# Side chains at the interface of a nanobody and an EthD domain

## The starting interface

The starting design was a nanobody (VHH) modelled against an EthD domain-containing protein from Actinomycetes. All structures and binding effects described here were model predictions, and experiments might show otherwise.

Target sequence: MYRIVVNYHHPEDPQAFLEYYRTTHAPLAKNLSGLSNYTWGVAESLDGSQPPYFVSAVLDWPSKEAALADLGSAEGQAASADMANFAQAGASMYALDLETVV

Starting nanobody: EVQLVESGGGVVQPGRSLRLSCAASGFTLSDYWTHWVRQAPGKGLEWIGNIKDDGKTNYNPSLKSLVTISRDDSTNTLYLQMNSLRAEDTAIYYCARWDIFGSDDGVIRFYWGKGTLVTVSS

Here is the predicted structure of the unmutated complex.
């Protein structure tokens, strides 16, 4: 199982970010045909402080090869381009090859 | 240090063709994936397509039959050929480099040109 995490920085207008992400970006990005799972959520710190990121998106594929094929596809590049429409504050991304414990 | 400069925009009649250029400096085009995007008045950015480091291309399915992306490695220049232009193709056209794959520190970076305006008008 291969996971990509995208951490979005805190935007100037959080409500506009969430509206766009929910109604436009997520529907566009779910067209990645190799996805096994795609979830996102507004971050919160367990102590109530402001978390370092506003939203995290978590995308799962069966393998690294499937993830790279989706990211390199026209659909993946269109979804990446769409970040310019809502993620002006920037984002960070990293990947994991998951070890399953339970 | 990374710079992208678009040129070739202007006023064209519907049905005509136009080729845009993007001069890159501060990096070698064949080491990166580079993109064309556009923004019509009052609209968001629309991805047109890209050319990969190996020279292969991907296109927005809605534009695939109308556009061709190419690269001249000897001049470090990216091109967008547009055919059968329509009034709805009026937009500012940007070339871009996106550091999503192989980012050294995990930070997603976008490098943009200043854009070139294409107006399709009779």
């Amino acid at each position: 199982m291969y996971r990509i995490v995208v951490n979005y920085h805190h935007p100037e207008d959080p409500q506009a970010f969430l509206e766009y992400y929910r109604t436009t970006h997520a529907p566009l990005a779910k067209n990645l045909s190799g996805l096994s799972n795609y979830t996102w959520g507004v971050a919160e710190s367990l102590d109530g402080s402001q978390p370092p990121y506003f939203v995290s998106a978590v995308l799962d594929w069966p393998s690294k090869e499937a993830a790279l094929a989706d990211l390199g596809s026209a659909e993946g590049q269109a979804a990446s381009a769409d970040m310019a429409n809502f993620a002006q504050a920037g984002a960070s991304m990293y990947a994991l090859d998951l070890e399953t414990v339970v | 240090e990374v710079q992208l400069v678009e040129s070739g925009g202007g006023v064209v009649q519907p049905g005509r063709s136009l080729r845009l250029s993007c001069a890159a400096s501060g990096f070698t085009l064949s080491d990166y994936w580079t993109h064309w995007v556009r923004q019509a008045p009052g609209k968001g950015l629309e991805w047109i397509g890209n050319i990969k480091d190996d020279g292969k291309t991907n296109y927005n399915p809605s534009l695939k039959s109308l556009v061709t992306i190419s690269r001249d490695d000897s001049t470090n220049t990216l091109y967008l050929q547009m055919n059968s232009l329509r009034a709805e193709d009026t937009a500012i056209y940007y070339c871009a480099r996106w550091d999503i794959f192989g980012s050294d520190d995990g930070v997603i970076r976008f490098y943009w040109g200043k854009g070139t305006l294409v107006t399709v008008s009779s």

Numbering is sequential along each chain and follows no antibody scheme. Residues belong to the nanobody unless identified as the target's.

The nanobody sat across a helical stretch of the target and a neighbouring strand. At one end of the helical stretch, W33 of CDR1 rested on target G72 and Q77. From CDR2, N50 hydrogen-bonded to target Q77, and K52 and N58 to the backbone of target G72. Framework residues W47, L45 and W112 extended the interface from target A74 to N85.

CDR3 bridged the two surfaces. W98, F101 and F110 met the helical stretch, I100 touched the strand, and G106 and I108 made backbone hydrogen bonds with target M93 and A91, respectively.

Each round was compared with the parent sequence, meaning the best design up to that point.

## The CDR3 loop

In round 1, the mutation I100A was predicted to impair binding. I100 had leaned against target M93, a natural pairing of hydrophobic side chains. With alanine, the nanobody could no longer be placed reliably, perhaps because a methyl group was too short to cover the methionine. Isoleucine was retained.

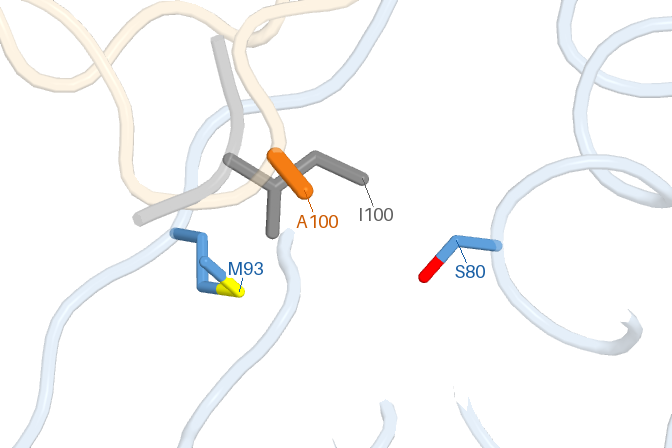
I100A near target S80 and M93, with the old side chain in gray, the new one in orange and target residues in blue. Dashes in these pictures mark polar contacts in a single prediction; a bond that most other predictions lack is treated as absent in the text.

Round 2 introduced D104P, and predicted affinity rose sharply. Neither aspartate nor proline made lasting contact with the target, although W98 gained a contact with target S80. Proline restricts the backbone, so it may have held CDR3 in a suitable shape, and removing a negative charge may also have mattered. D104P became part of the parent sequence.

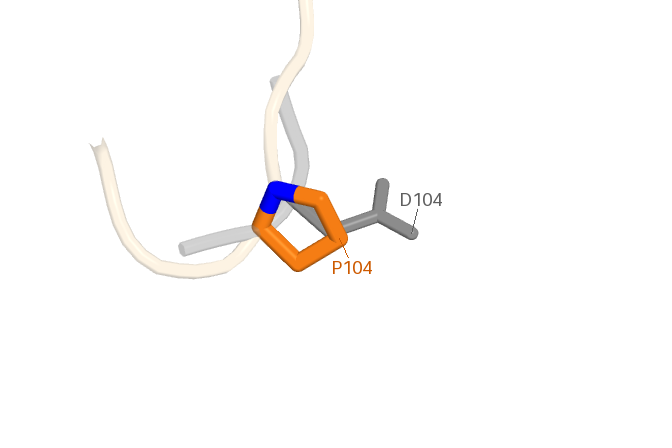
D104P, with no target residue close enough to be drawn.

## CDR1 and CDR3 against the helix and strand

Round 3 paired W33T with I108F, a combination predicted to be strongly deleterious. W33 had covered target G72 and Q77, while I108 had nestled among target M83, A91, S92 and M93. One side chain shrank, the other became bulkier and more rigid, and no dependable model of the complex emerged. This round alone could not divide the blame, and neither mutation was kept.

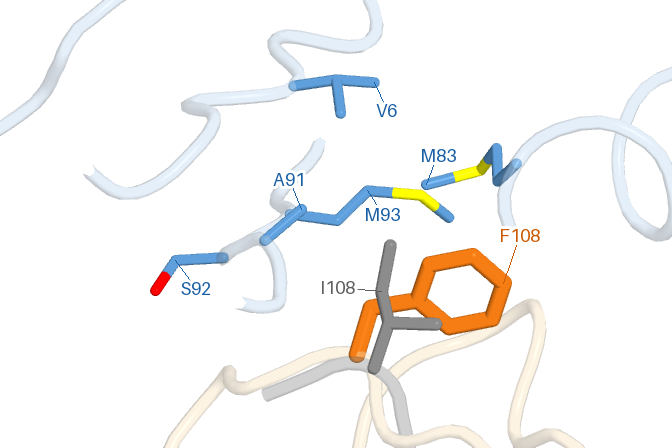
I108F among target V6, M83, A91, S92 and M93.

With W33Y and H35Y in round 4, predicted affinity fell steeply. Tyrosine kept an aromatic ring at position 33, but offered less surface than tryptophan had laid over target G72 and Q77. H35 had only grazed target Q77, and a longer side chain there might have crowded its neighbours. The binding arrangement was too uncertain to check either idea, and the pair was dropped.

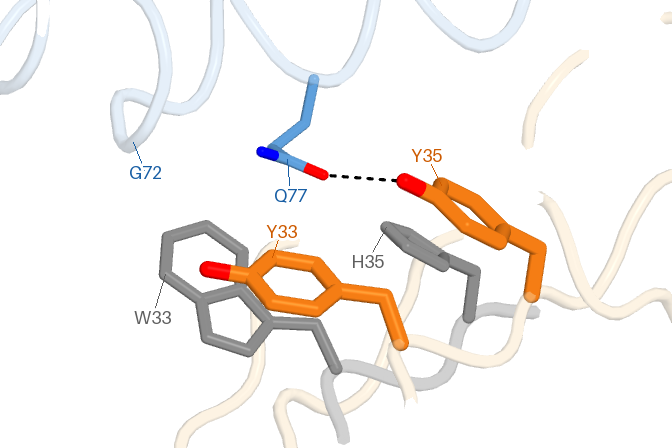
W33Y and H35Y beside target G72 and Q77.

W33I and G106R, combined in round 5, were predicted to impair binding severely. Isoleucine removed the flat ring from position 33. Arginine added bulk and charge where glycine had paired its backbone with that of target M93, an approach that glycine's flexibility may have eased. Either change could account for the lack of a well-defined complex, and the parent sequence stood.

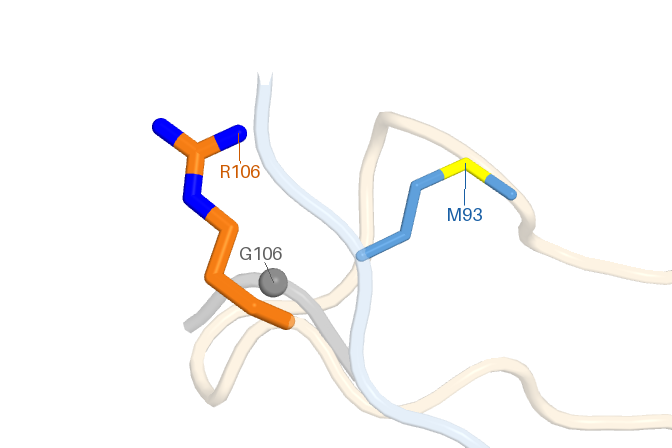
G106R next to target M93.

Round 6 tested W33T alone, and it was predicted to be strongly deleterious. This single change was enough to leave the nanobody without a reliable placement, so round 3 said little about I108F. Target G72 has no side chain and leaves its backbone exposed, and a broad indole ring probably covered that surface and target Q77 in a way threonine could not. W33 stayed.

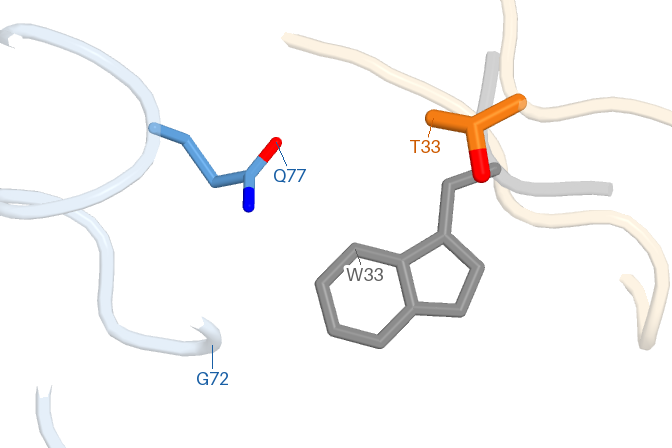
W33T facing target G72 and Q77.

In round 7, W98Y and I108H together brought a large fall in predicted affinity. W98 had lain against target S80 and A81, and I108 against the patch around target M83 and M93. Both replacements added polarity at sites used for packing, which may have been costly to bury. The model gave no trustworthy contacts and the effects could not be separated, so both were set aside.

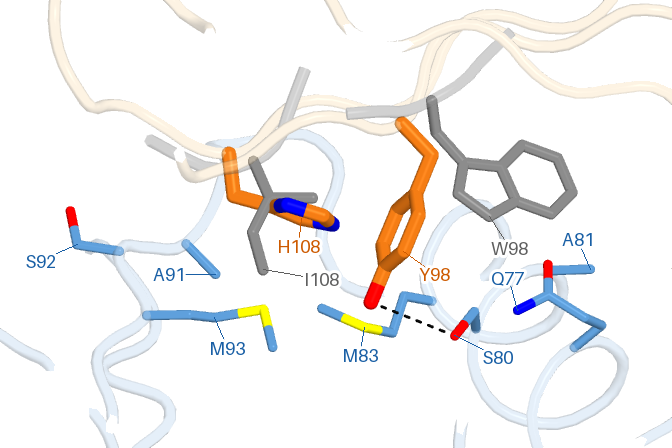
W98Y and I108H with target Q77, S80, A81, M83 and A91 to M93.

I108E, the only mutation in round 8, was predicted to impair binding greatly. Glutamate could in principle have kept the backbone hydrogen bond to target A91, yet the complex became poorly defined. The likely cause was its side chain: a carboxylate is expensive to strip of water, and target M83 and M93 offered no opposite charge in return. The parent sequence kept I108.

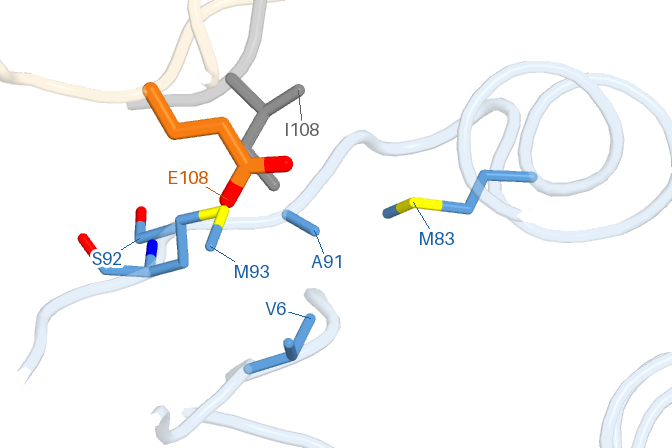
I108E among target V6, M83, A91, S92 and M93.

Round 9 combined F101W with G106E, and predicted affinity fell markedly. W101 did not maintain the contact that phenylalanine had made with target L71. E106 lost the backbone hydrogen bond to target M93 and merely brushed target A91 and S92. P104 now reached target Y94, suggesting that the loop had shifted to accommodate one or both larger residues. Neither was carried forward.

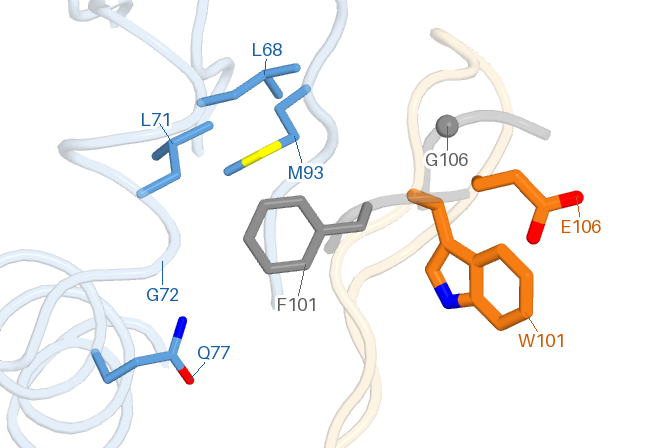
F101W and G106E with target L68, L71, G72, Q77 and M93.

## CDR2 and the base of CDR3

N58G, in round 10, was predicted to be neutral. This CDR2 asparagine had hydrogen-bonded to the backbone of target G72 and touched target A74, and glycine did neither. N50 also lost its bond to target Q77, and I108 its contact with target S92. Meanwhile, K52 recovered the bond to target G72 seen in the starting model. These polar contacts may have added little net stability, since water competes for the same groups. The parent sequence was unchanged.

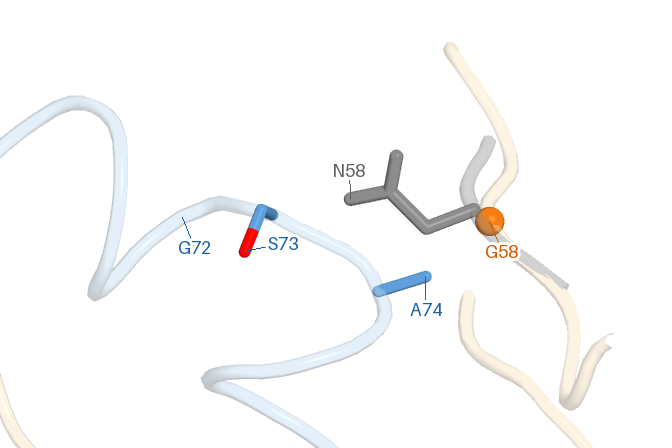
N58G beside target G72, S73 and A74.

Round 11 made the mutation W98F at the base of CDR3, which was predicted to improve binding. Phenylalanine kept the contact with target A81 and gave up the one with target S80. In exchange, H35 packed against target Q77 and hydrogen-bonded to it, and K52 bonded to the backbone of target G72. The smaller ring may have let neighbouring residues settle closer to the helix. F98 entered the parent sequence.

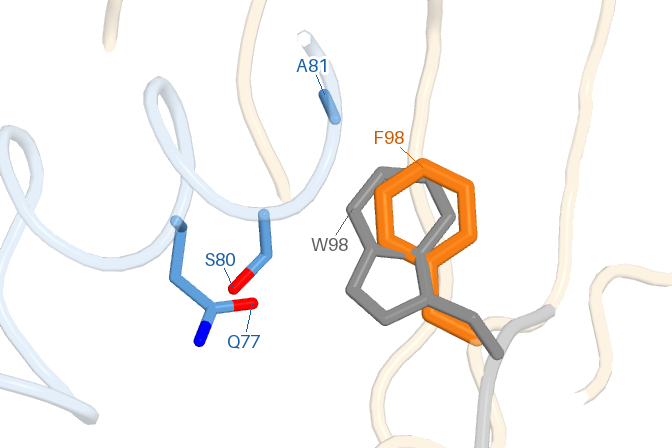
W98F near target Q77, S80 and A81.

When F98L followed in round 12, predicted affinity fell. Leucine still touched target A81, so the contacts did not explain the difference. One reading was that phenylalanine filled this space best, with tryptophan too bulky and leucine too small or insufficiently flat. F98 was retained.

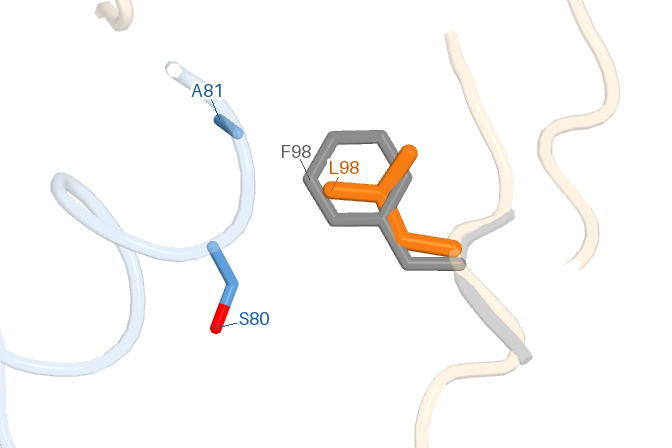
F98L near target S80 and A81.

## The target strand and its surroundings

In round 13, K52R in CDR2 and V107E in CDR3 were together predicted to be beneficial. V107 had only skimmed target A91 and S92, whereas E107 lay against target S92 and hydrogen-bonded to H9 in a target loop. R52 lost lysine's hydrogen bond to target G72, and H35 lost its bond to target Q77. The new contacts made E107 a plausible contributor, but neither mutation was tested alone. Unlike the glutamate at position 108, this one had found a polar partner. Both mutations joined the parent sequence.

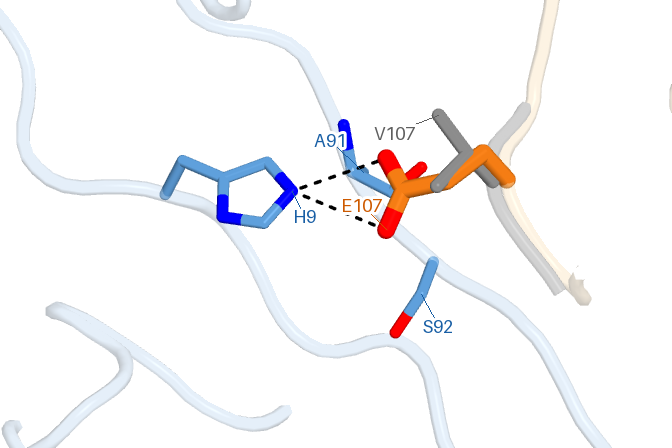
V107E with target H9, A91 and S92.

Round 14 brought I108Y, which was predicted to impair binding. Tyrosine preserved the backbone bond to target A91 and the contacts with target M83 and M93. It also touched target S80 and hydrogen-bonded to its backbone, while F101 reached target L68. However, the packing against target A91 disappeared. The site apparently suited a compact, nonpolar side chain enough to outweigh the added contacts, and isoleucine stayed.

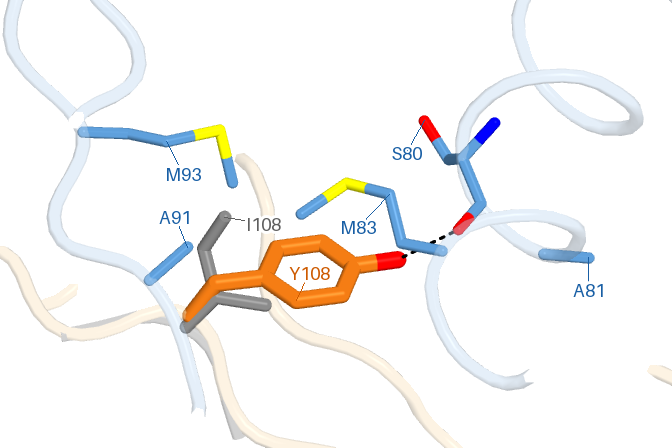
I108Y among target S80, A81, M83, A91 and M93.

## The CDR1 loop

D31E left predicted affinity essentially unchanged in round 15. Neither side chain engaged the target consistently, and the mutation kept the negative charge while adding only a methylene group. The parent sequence retained D31.

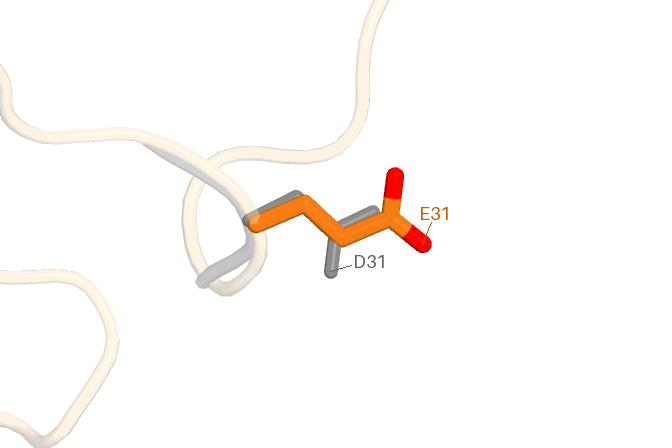
D31E, with no target residue near enough to be shown.

In round 16, W33H was predicted to be deleterious. Histidine lost the contact with target G72 and made only glancing contact with target Q77. Although flat and aromatic, its ring was probably too small to span both, consistent with the earlier result for threonine. The mutation was not kept.

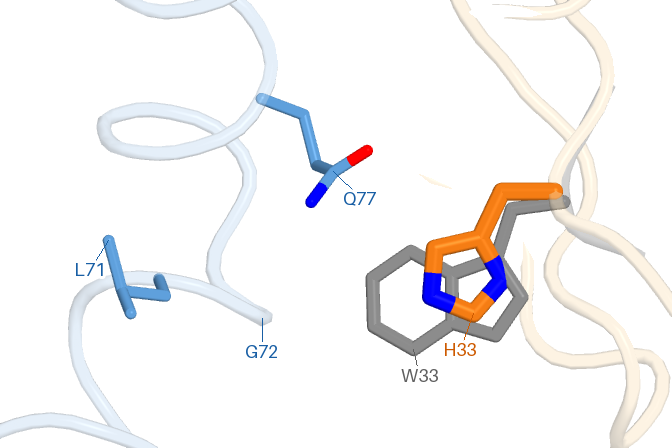
W33H beside target L71, G72 and Q77.

## The interface as a whole

The best design was the one from round 13, carrying K52R, W98F, D104P and V107E. Its predicted binding was far better than that of the starting design, and its interface was modelled with confidence.

Final nanobody: EVQLVESGGGVVQPGRSLRLSCAASGFTLSDYWTHWVRQAPGKGLEWIGNIRDDGKTNYNPSLKSLVTISRDDSTNTLYLQMNSLRAEDTAIYYCARFDIFGSPDGEIRFYWGKGTLVTVSS

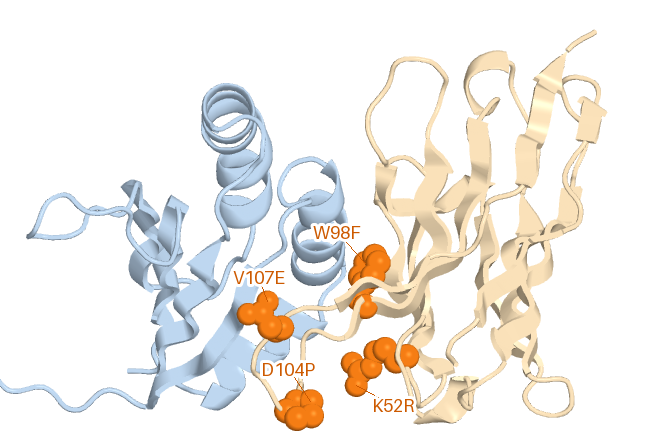
The final complex, with the target in pale blue, the nanobody in pale orange and the side chains changed by K52R, W98F, D104P and V107E as orange spheres.

Along the helical stretch, the predictions favored a broad tryptophan at position 33 over target G72 and Q77, and phenylalanine at position 98 against target A81. L45, W47, F110 and W112 also contacted this stretch in both the starting and final designs, but were never varied. N58G and D31E were tolerated without predicted gain.

Along the strand, they favored isoleucine at positions 100 and 108 against the target's methionine-rich patch, with the backbone bonds of G106 and I108 intact. Proline was preferred at position 104, possibly for loop shape. Glutamate at position 107, within reach of target H9, was favored in combination with R52.

The predictions argued against shrinking W33 or I100, replacing F98 with leucine or tryptophan, and putting glutamate or tyrosine at position 108. Larger residues at positions 35, 101 and 106 also warranted caution, although they were only tested alongside other mutations.